Side-chain recognition between a minibinder and an aphid MADF domain-containing protein

Target, a MADF domain-containing protein from Aphididae (possibly a single domain of it): MKFIHLYEIHEVLWNTIVPEYKNKHARQIALEKICNEMAIENFGVNEAKAKINNMRSAYCQEVKKLIASKHSETGTDSIYKPTVPWFNLMDSFPKSHVI

Starting binder, 84 residues: SELLEKVYKLLKKIAKLVEDDEDDRWDIGNAEAQFAIYMGGKDPKQAKKRLIKVLKDMIEEFGKKNKEVGEILEIIIEILENLN

Structure prediction before any mutation:
Amino acid sequence: MKFIHLYEIHEVLWNTIVPEYKNKHARQIALEKICNEMAIENFGVNEAKAKINNMRSAYCQEVKKLIASKHSETGTDSIYKPTVPWFNLMDSFPKSHVI
Amino acid sequence: SELLEKVYKLLKKIAKLVEDDEDDRWDIGNAEAQFAIYMGGKDPKQAKKRLIKVLKDMIEEFGKKNKEVGEILEIIIEILENLN
Repeated sequence: MKFIHLYEIHEVLWNTIVPEYKNKHARQIALEKICNEMAIENFGVNEAKAKINNMRSAYCQEVKKLIASKHSETGTDSIYKPTVPWFNLMDSFPKSHVI
Repeated sequence: SELLEKVYKLLKKIAKLVEDDEDDRWDIGNAEAQFAIYMGGKDPKQAKKRLIKVLKDMIEEFGKKNKEVGEILEIIIEILENLN
């Protein structure tokens, strides 16, 4: 879970209300810092971007599944449990950094 | 729920239409994450406001260069403005 924690602390990458969220230079610097901290061979800025985009898409799909399972018309209360191991941490981002 | 599914599918359509542009892919990824926060329902009024802002910025930045993407973004905003 090291990568998701590094992603969380670099607010420019996910917090749409910080002034720098649209700033491509600030984004590049944050991604470079994550890559340096990960220190993995062949894991550069492009790989970090791809990983973040995959996590964003998966998070959205998991929330959709969760919401759909809570609104069953049959009264079935089998609630979908997210299967991605980082879901709870990513789901906490708005709570950690908005207040 | 039916409107939320429509928004989800429209966001996925945009992601496919811009898959060859890394900056546009990044921006749609932000929109997908913000939509997930809205669906999660913890502060839906604020999350909707932030999502609409992100979508409007995307129209200004790349909706002009891709008319279909711009039109889809406007449809998403219209749906969101009619949700609670």

The site is largely helical. Trp26, on the binder's second helix, lies against target Leu13, Arg27, Lys49, Ile52 and Arg56, while binder Ala36 meets target Tyr59, Cys60 and Val63. The binder's first helix reaches target Cys60 and Lys64, and its third reaches target Thr16, Ile17 and Lys22.

All structures and binding effects described here are predictions, not measurements. Each candidate is compared with its parent, the best design so far.

Candidate 1. The mutant carries F35L and E61Q; predicted target binding is diminished. On the second helix, Leu35 gives up a marginal contact with target Cys60. On the third, Gln61 still grazes target Lys22 but lacks the complementary charge. Either change may contribute, and the starting design remains the parent.

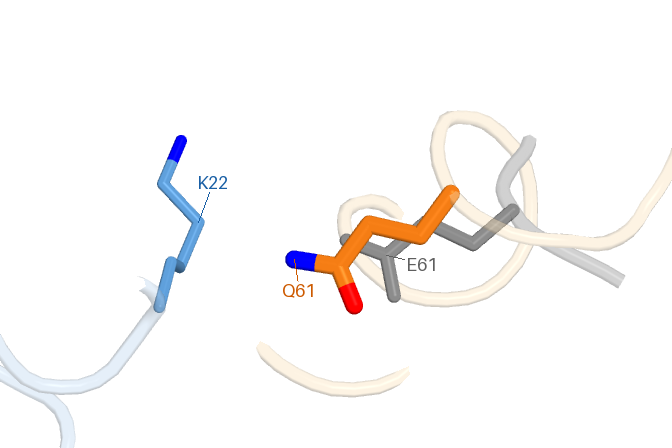
E61Q beside target Lys22, with the old side chain gray, the new one orange and the target blue. In every panel, a dashed line is a polar contact in that particular model; a bond that most other predictions lack is treated as absent in the text.

Candidate 2. What the A36H/K53R variant does to predicted binding is reduce it sharply. His36 keeps target Cys60 and Val63 but loses Tyr59, suggesting that a ring fits poorly where a methyl group sat. On the third helix, Arg53 only brushes target Thr16 and Ile17.

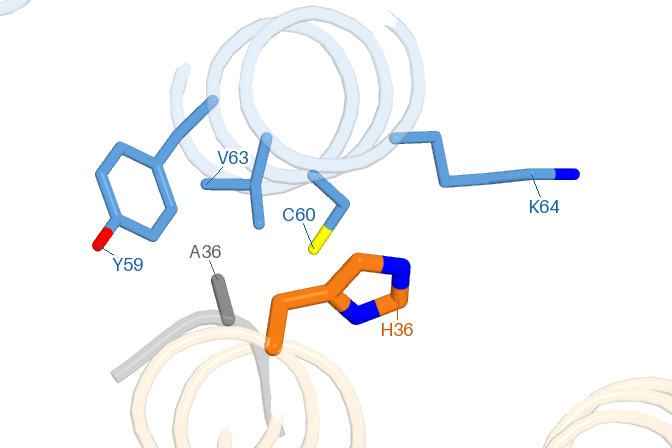
A36H with target Tyr59, Cys60, Val63 and Lys64.

Candidate 3. D23E with N30W is unfavorable for modelled binding. Glu23, early in the second helix, keeps the salt bridge to target Lys24 but loses the one to Arg27. Trp30 rests on target Thr16, Tyr21 and Arg56, where Asn30 made little contact, so added packing does not guarantee improvement.

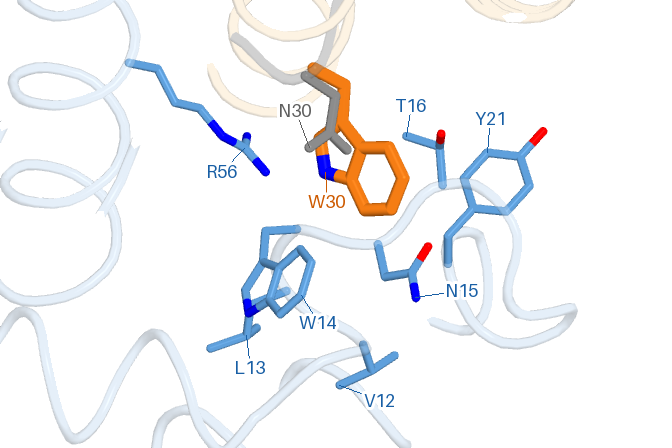
N30W with target Trp14, Thr16, Tyr21 and Arg56.

Candidate 4. The N30A/A33F variant gains predicted affinity and becomes the parent. Ala33 reached only target Arg56; Phe33 also reaches Trp14, Tyr59, Met90 and Phe93, plausibly filling a hydrophobic pocket. Ala30 makes little contact, while binder Asp27 and Gln34 gain hydrogen bonds to target Tyr21 and the Trp14 backbone, respectively. The two replacements' contributions cannot be separated.

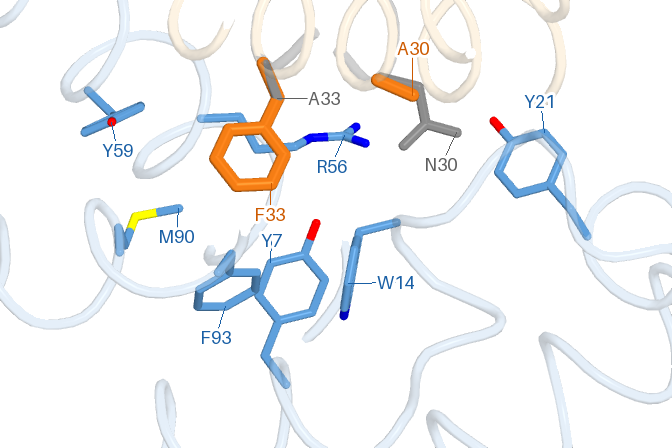
A33F and N30A with target Trp14, Tyr21, Arg56, Tyr59, Met90 and Phe93.

Candidate 5. What E5D with E32T produces is essentially unaltered predicted binding. Asp5, on the first helix, preserves the salt bridge to target Lys64 despite being shorter. Thr32, on the second, packs against target Cys60, which Glu32 only grazed. The parent is retained.

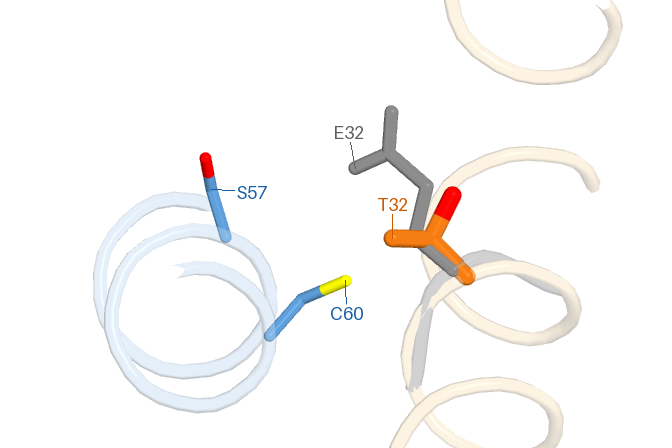
E32T with target Ser57 and Cys60.

Candidate 6. The mutant carries G29H and A30N; computed binding is diminished. His29 lies against target Asn53, whereas glycine only skirted Arg56. The restored Asn30 hydrogen-bonds to target Tyr21 and contacts Arg56. These gains may not repay the cost of burying larger polar groups.

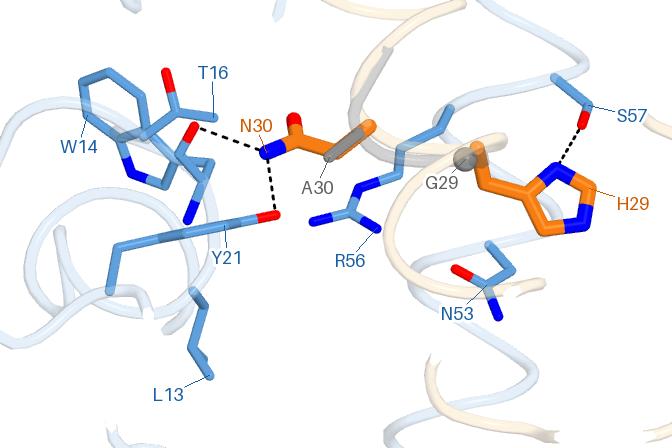
A30N and G29H with target Tyr21, Asn53 and Arg56.

Candidate 7. Relative to the parent, the E5Q/R25E variant reduces predicted binding. Neutral Gln5 loses the salt bridge to target Lys64. On the second helix, Glu25 loses the arginine's light contacts with target Asn53 and Arg56. The missing ion pair is a plausible cause, though it is not isolated.

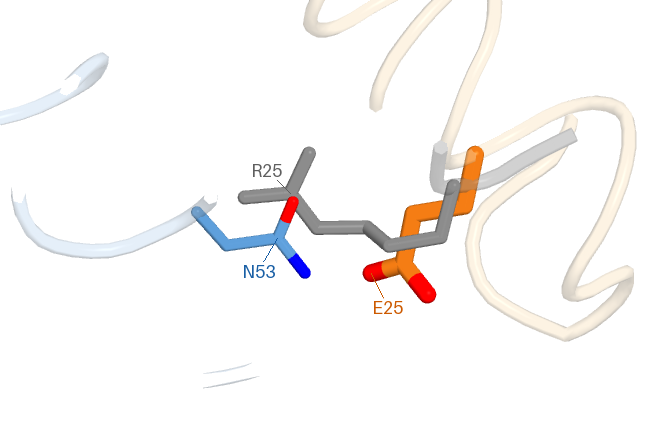
R25E with target Asn53.

Candidate 8. E32K with F33A is predicted to be unfavorable for binding. Ala33 keeps only target Arg56, surrendering Trp14, Tyr59, Met90 and Phe93. Lys32, like the glutamate, hardly engages target Ser57 and Cys60. The contacts point to the emptied pocket, although the charge reversal may also matter.

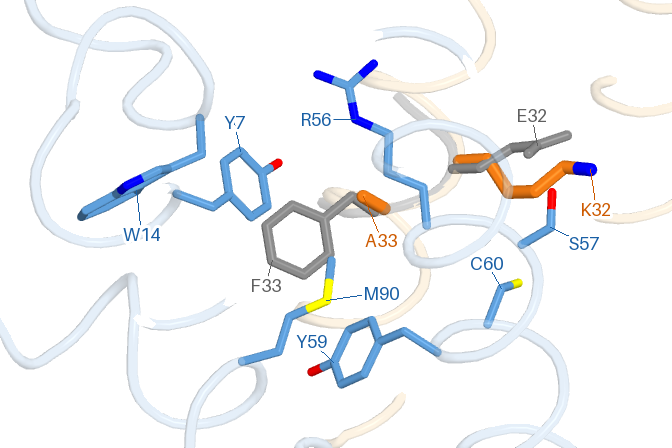
F33A and E32K with target Trp14, Arg56, Ser57, Tyr59, Cys60 and Met90.

Candidate 9. The R25Y/E60Q variant loses modelled affinity. Tyr25 meets target Asn53 more fully than arginine did, while Gln60, on the third helix, drops a faint contact with target Lys22. These small shifts do not explain the loss.

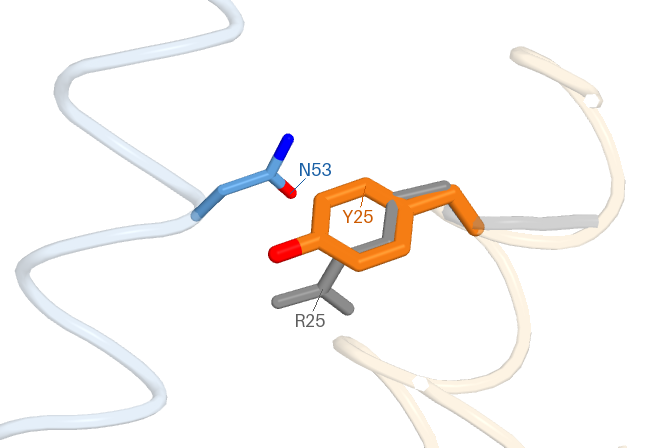
R25Y with target Asn53.

Candidate 10. E32V with K49I leaves computed binding about the same, and the parent stands. Val32 settles against target Cys60, while Ile49, on the third helix, loses most of the lysine's packing with target Ile17. Gain and loss may cancel, or both may be minor.

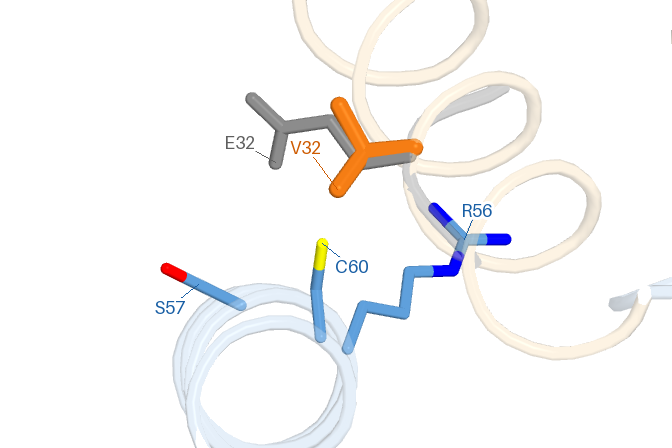
E32V with target Arg56, Ser57 and Cys60.

Candidate 11. The mutant carries E5Q and F33K; predicted binding is greatly diminished. Lys33 still reaches target Arg56, Tyr59 and Met90 but loses Trp14 and Phe93. A positive charge in a nonpolar pocket beside an arginine is probably costly. Gln5 also forfeits the salt bridge to target Lys64.

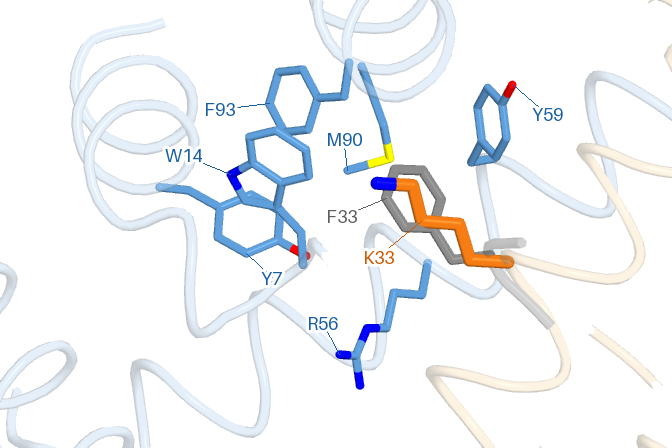
F33K with target Trp14, Arg56, Tyr59, Met90 and Phe93.

Candidate 12. What the G29M/K53A variant does to modelled binding is reduce it severely. Met29 gains contact with target Asn53, but Ala53 scarcely reaches target Ile17, where the lysine rested. Binder Glu5 also loses target Lys64, and binder Phe33 loses target Trp14, hinting that bulk at position 29 shifts the whole interface.

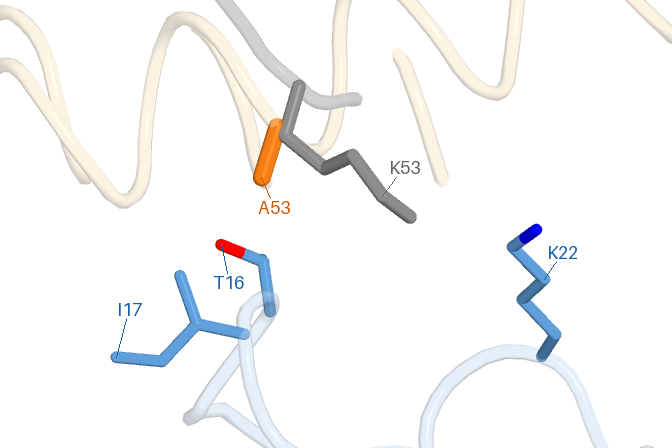
K53A with target Thr16, Ile17 and Lys22.

Candidate 13. E32S with E60D is unfavorable for computed binding. Both side chains shorten: Ser32 loses a slight contact with target Ser57, and Asp60 one with target Lys22. Those losses explain little, though the distant salt bridge from binder Glu5 to target Lys64 also disappears.

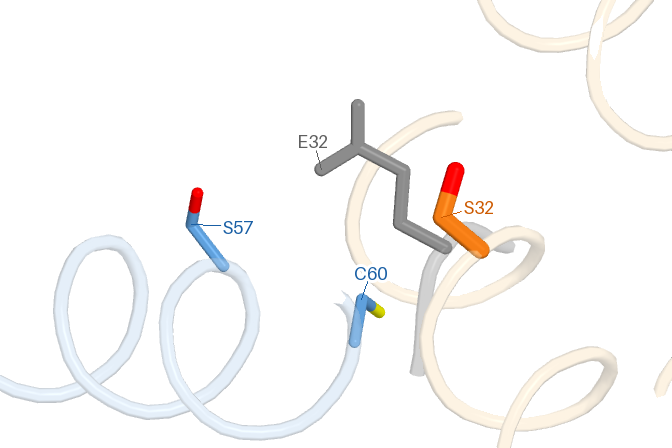
E32S with target Ser57 and Cys60.

Candidate 14. The A30M/K49L variant loses predicted affinity. Unlike alanine, Met30 presses against target Trp14, Thr16, Tyr21 and Arg56. It may crowd its neighbors, since binder Asp27 loses its hydrogen bond to target Tyr21 and binder Phe33 parts from target Trp14. Leu49 also lets go of target Ile17.

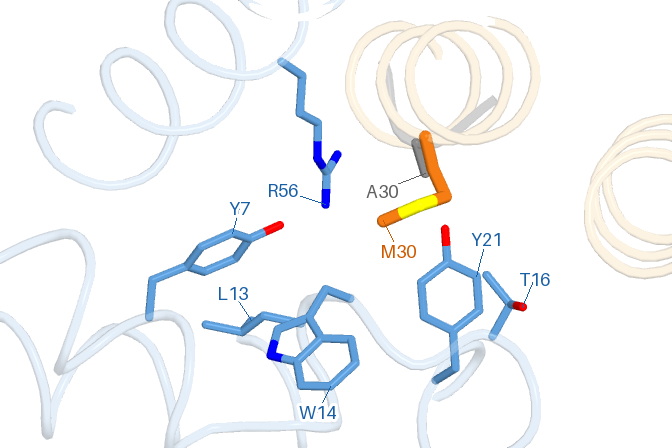
A30M with target Trp14, Thr16, Tyr21 and Arg56.

Candidate 15. What E22Q with A36S produces is weaker predicted binding. Gln22, on the second helix, cannot keep the glutamate's salt bridge to target Lys49. Ser36 retains target Tyr59 and Cys60 but loses Val63, and its hydroxyl may suit this nonpolar patch poorly.

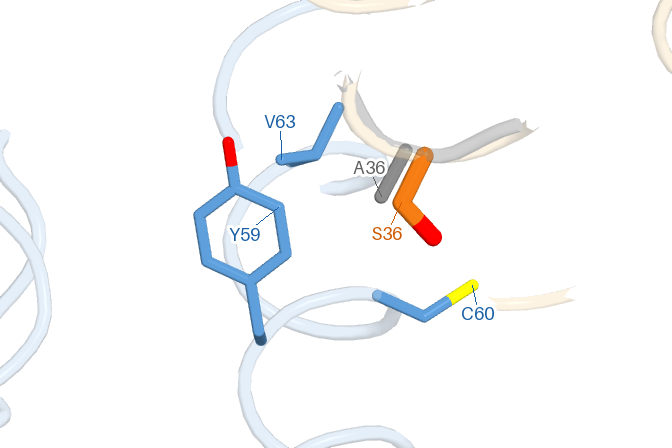
A36S with target Tyr59, Cys60 and Val63.

Candidate 16. The mutant carries W26Q and K53Y; modelled binding is diminished. Gln26 keeps a backbone hydrogen bond to target Arg56 and adds a bond to the backbone of target Lys49. That probably cannot replace the indole's broad packing against target Leu13, Arg27, Ile52 and Arg56. Binder Tyr53 meanwhile trades target Ile17 for packing and a hydrogen bond with Lys22.

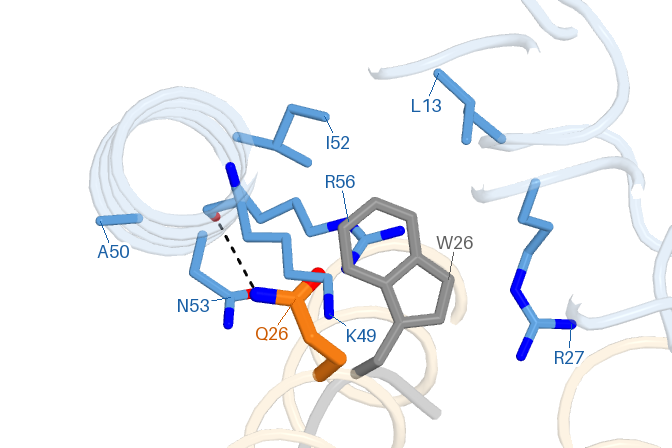
W26Q with target Leu13, Arg27, Lys49, Ile52 and Arg56.

Candidate 17. Relative to the parent, the E5A/L51I variant reduces computed binding. Ala5 has neither the reach nor the charge to pair with target Lys64. Ile51, on the third helix, brushes target Thr16 as leucine did, leaving the salt bridge as the likelier explanation.

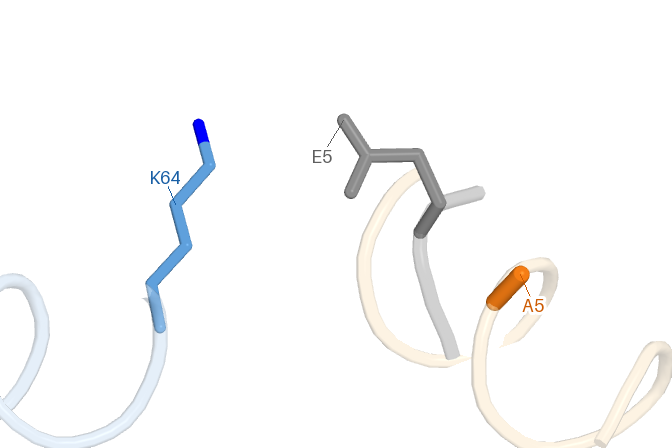
E5A with target Lys64.

Candidate 18. A30F with E60K is roughly neutral for predicted binding and is not carried forward. Phe30 lies on target Arg56, Tyr59 and Cys60, whereas alanine skimmed Thr16, Tyr21 and Arg56. Binder Lys60 has no lasting contact. The binder docks differently, so this says little about room for a ring in the parent's arrangement.

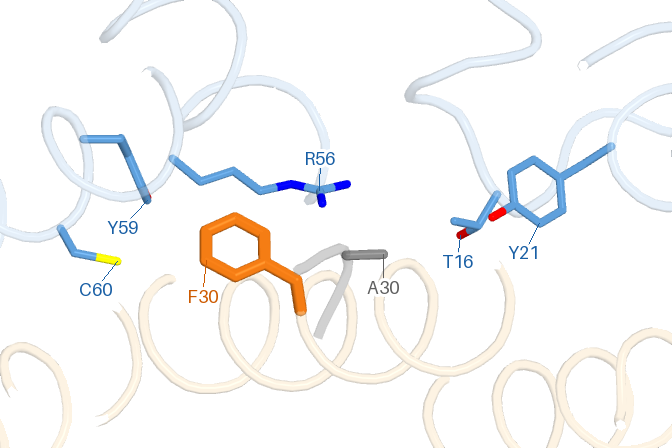
A30F with target Thr16, Tyr21, Arg56, Tyr59 and Cys60.

Candidate 19. The D23P/G29T variant gains predicted affinity and becomes the parent. Where glycine offered almost nothing, Thr29 packs against and hydrogen-bonds to target Asn53 and Arg56. Binder Arg25 and Glu32 gain hydrogen bonds to target Asn54 and Ser57, respectively. Pro23 abandons the salt bridges to target Lys24 and Arg27. The new polar network may outweigh that loss, or proline may steady the start of the helix; neither replacement is tested alone.

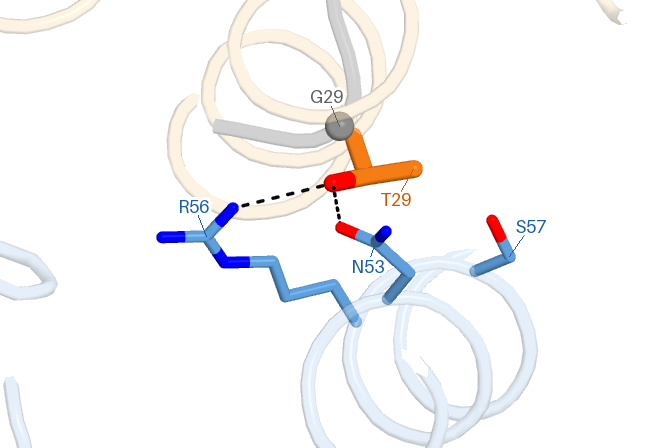
G29T with target Asn53, Arg56 and Ser57.

The best design overall is candidate 19, which carries D23P, G29T, N30A and A33F. It is predicted to bind better than the starting design, and its interface is modelled with confidence.

Final binder: SELLEKVYKLLKKIAKLVEDDEPDRWDITAAEFQFAIYMGGKDPKQAKKRLIKVLKDMIEEFGKKNKEVGEILEIIIEILENLN

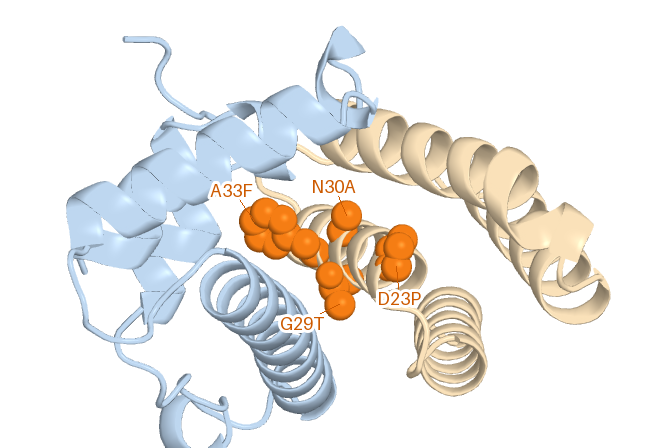
The final complex, with the target pale blue, the binder pale orange and side chains that differ from the start as orange spheres.

The predictions favor an interface carried by the binder's second helix, with two aromatic anchors: Trp26 against target Leu13, Ile52 and neighboring basic side chains, and Phe33 against target Arg56, Tyr59, Met90 and Phe93. Around them they favor compact binder residues: threonine at 29 to hydrogen-bond with target Asn53 and Arg56, and alanine at 30 and 36. Binder position 32 accepts glutamate, threonine or valine.

At the edges, the favored designs keep an acidic residue at binder position 5 for target Lys64, and binder Lys53 against target Ile17. The salt bridges of binder Asp23 appear dispensable. The predictions disfavor removing either aromatic anchor, especially with a positive charge at 33. They also disfavor histidine or methionine at 29, tryptophan or methionine at 30, and histidine or serine at 36. Because all replacements come in pairs, each of these preferences remains an inference.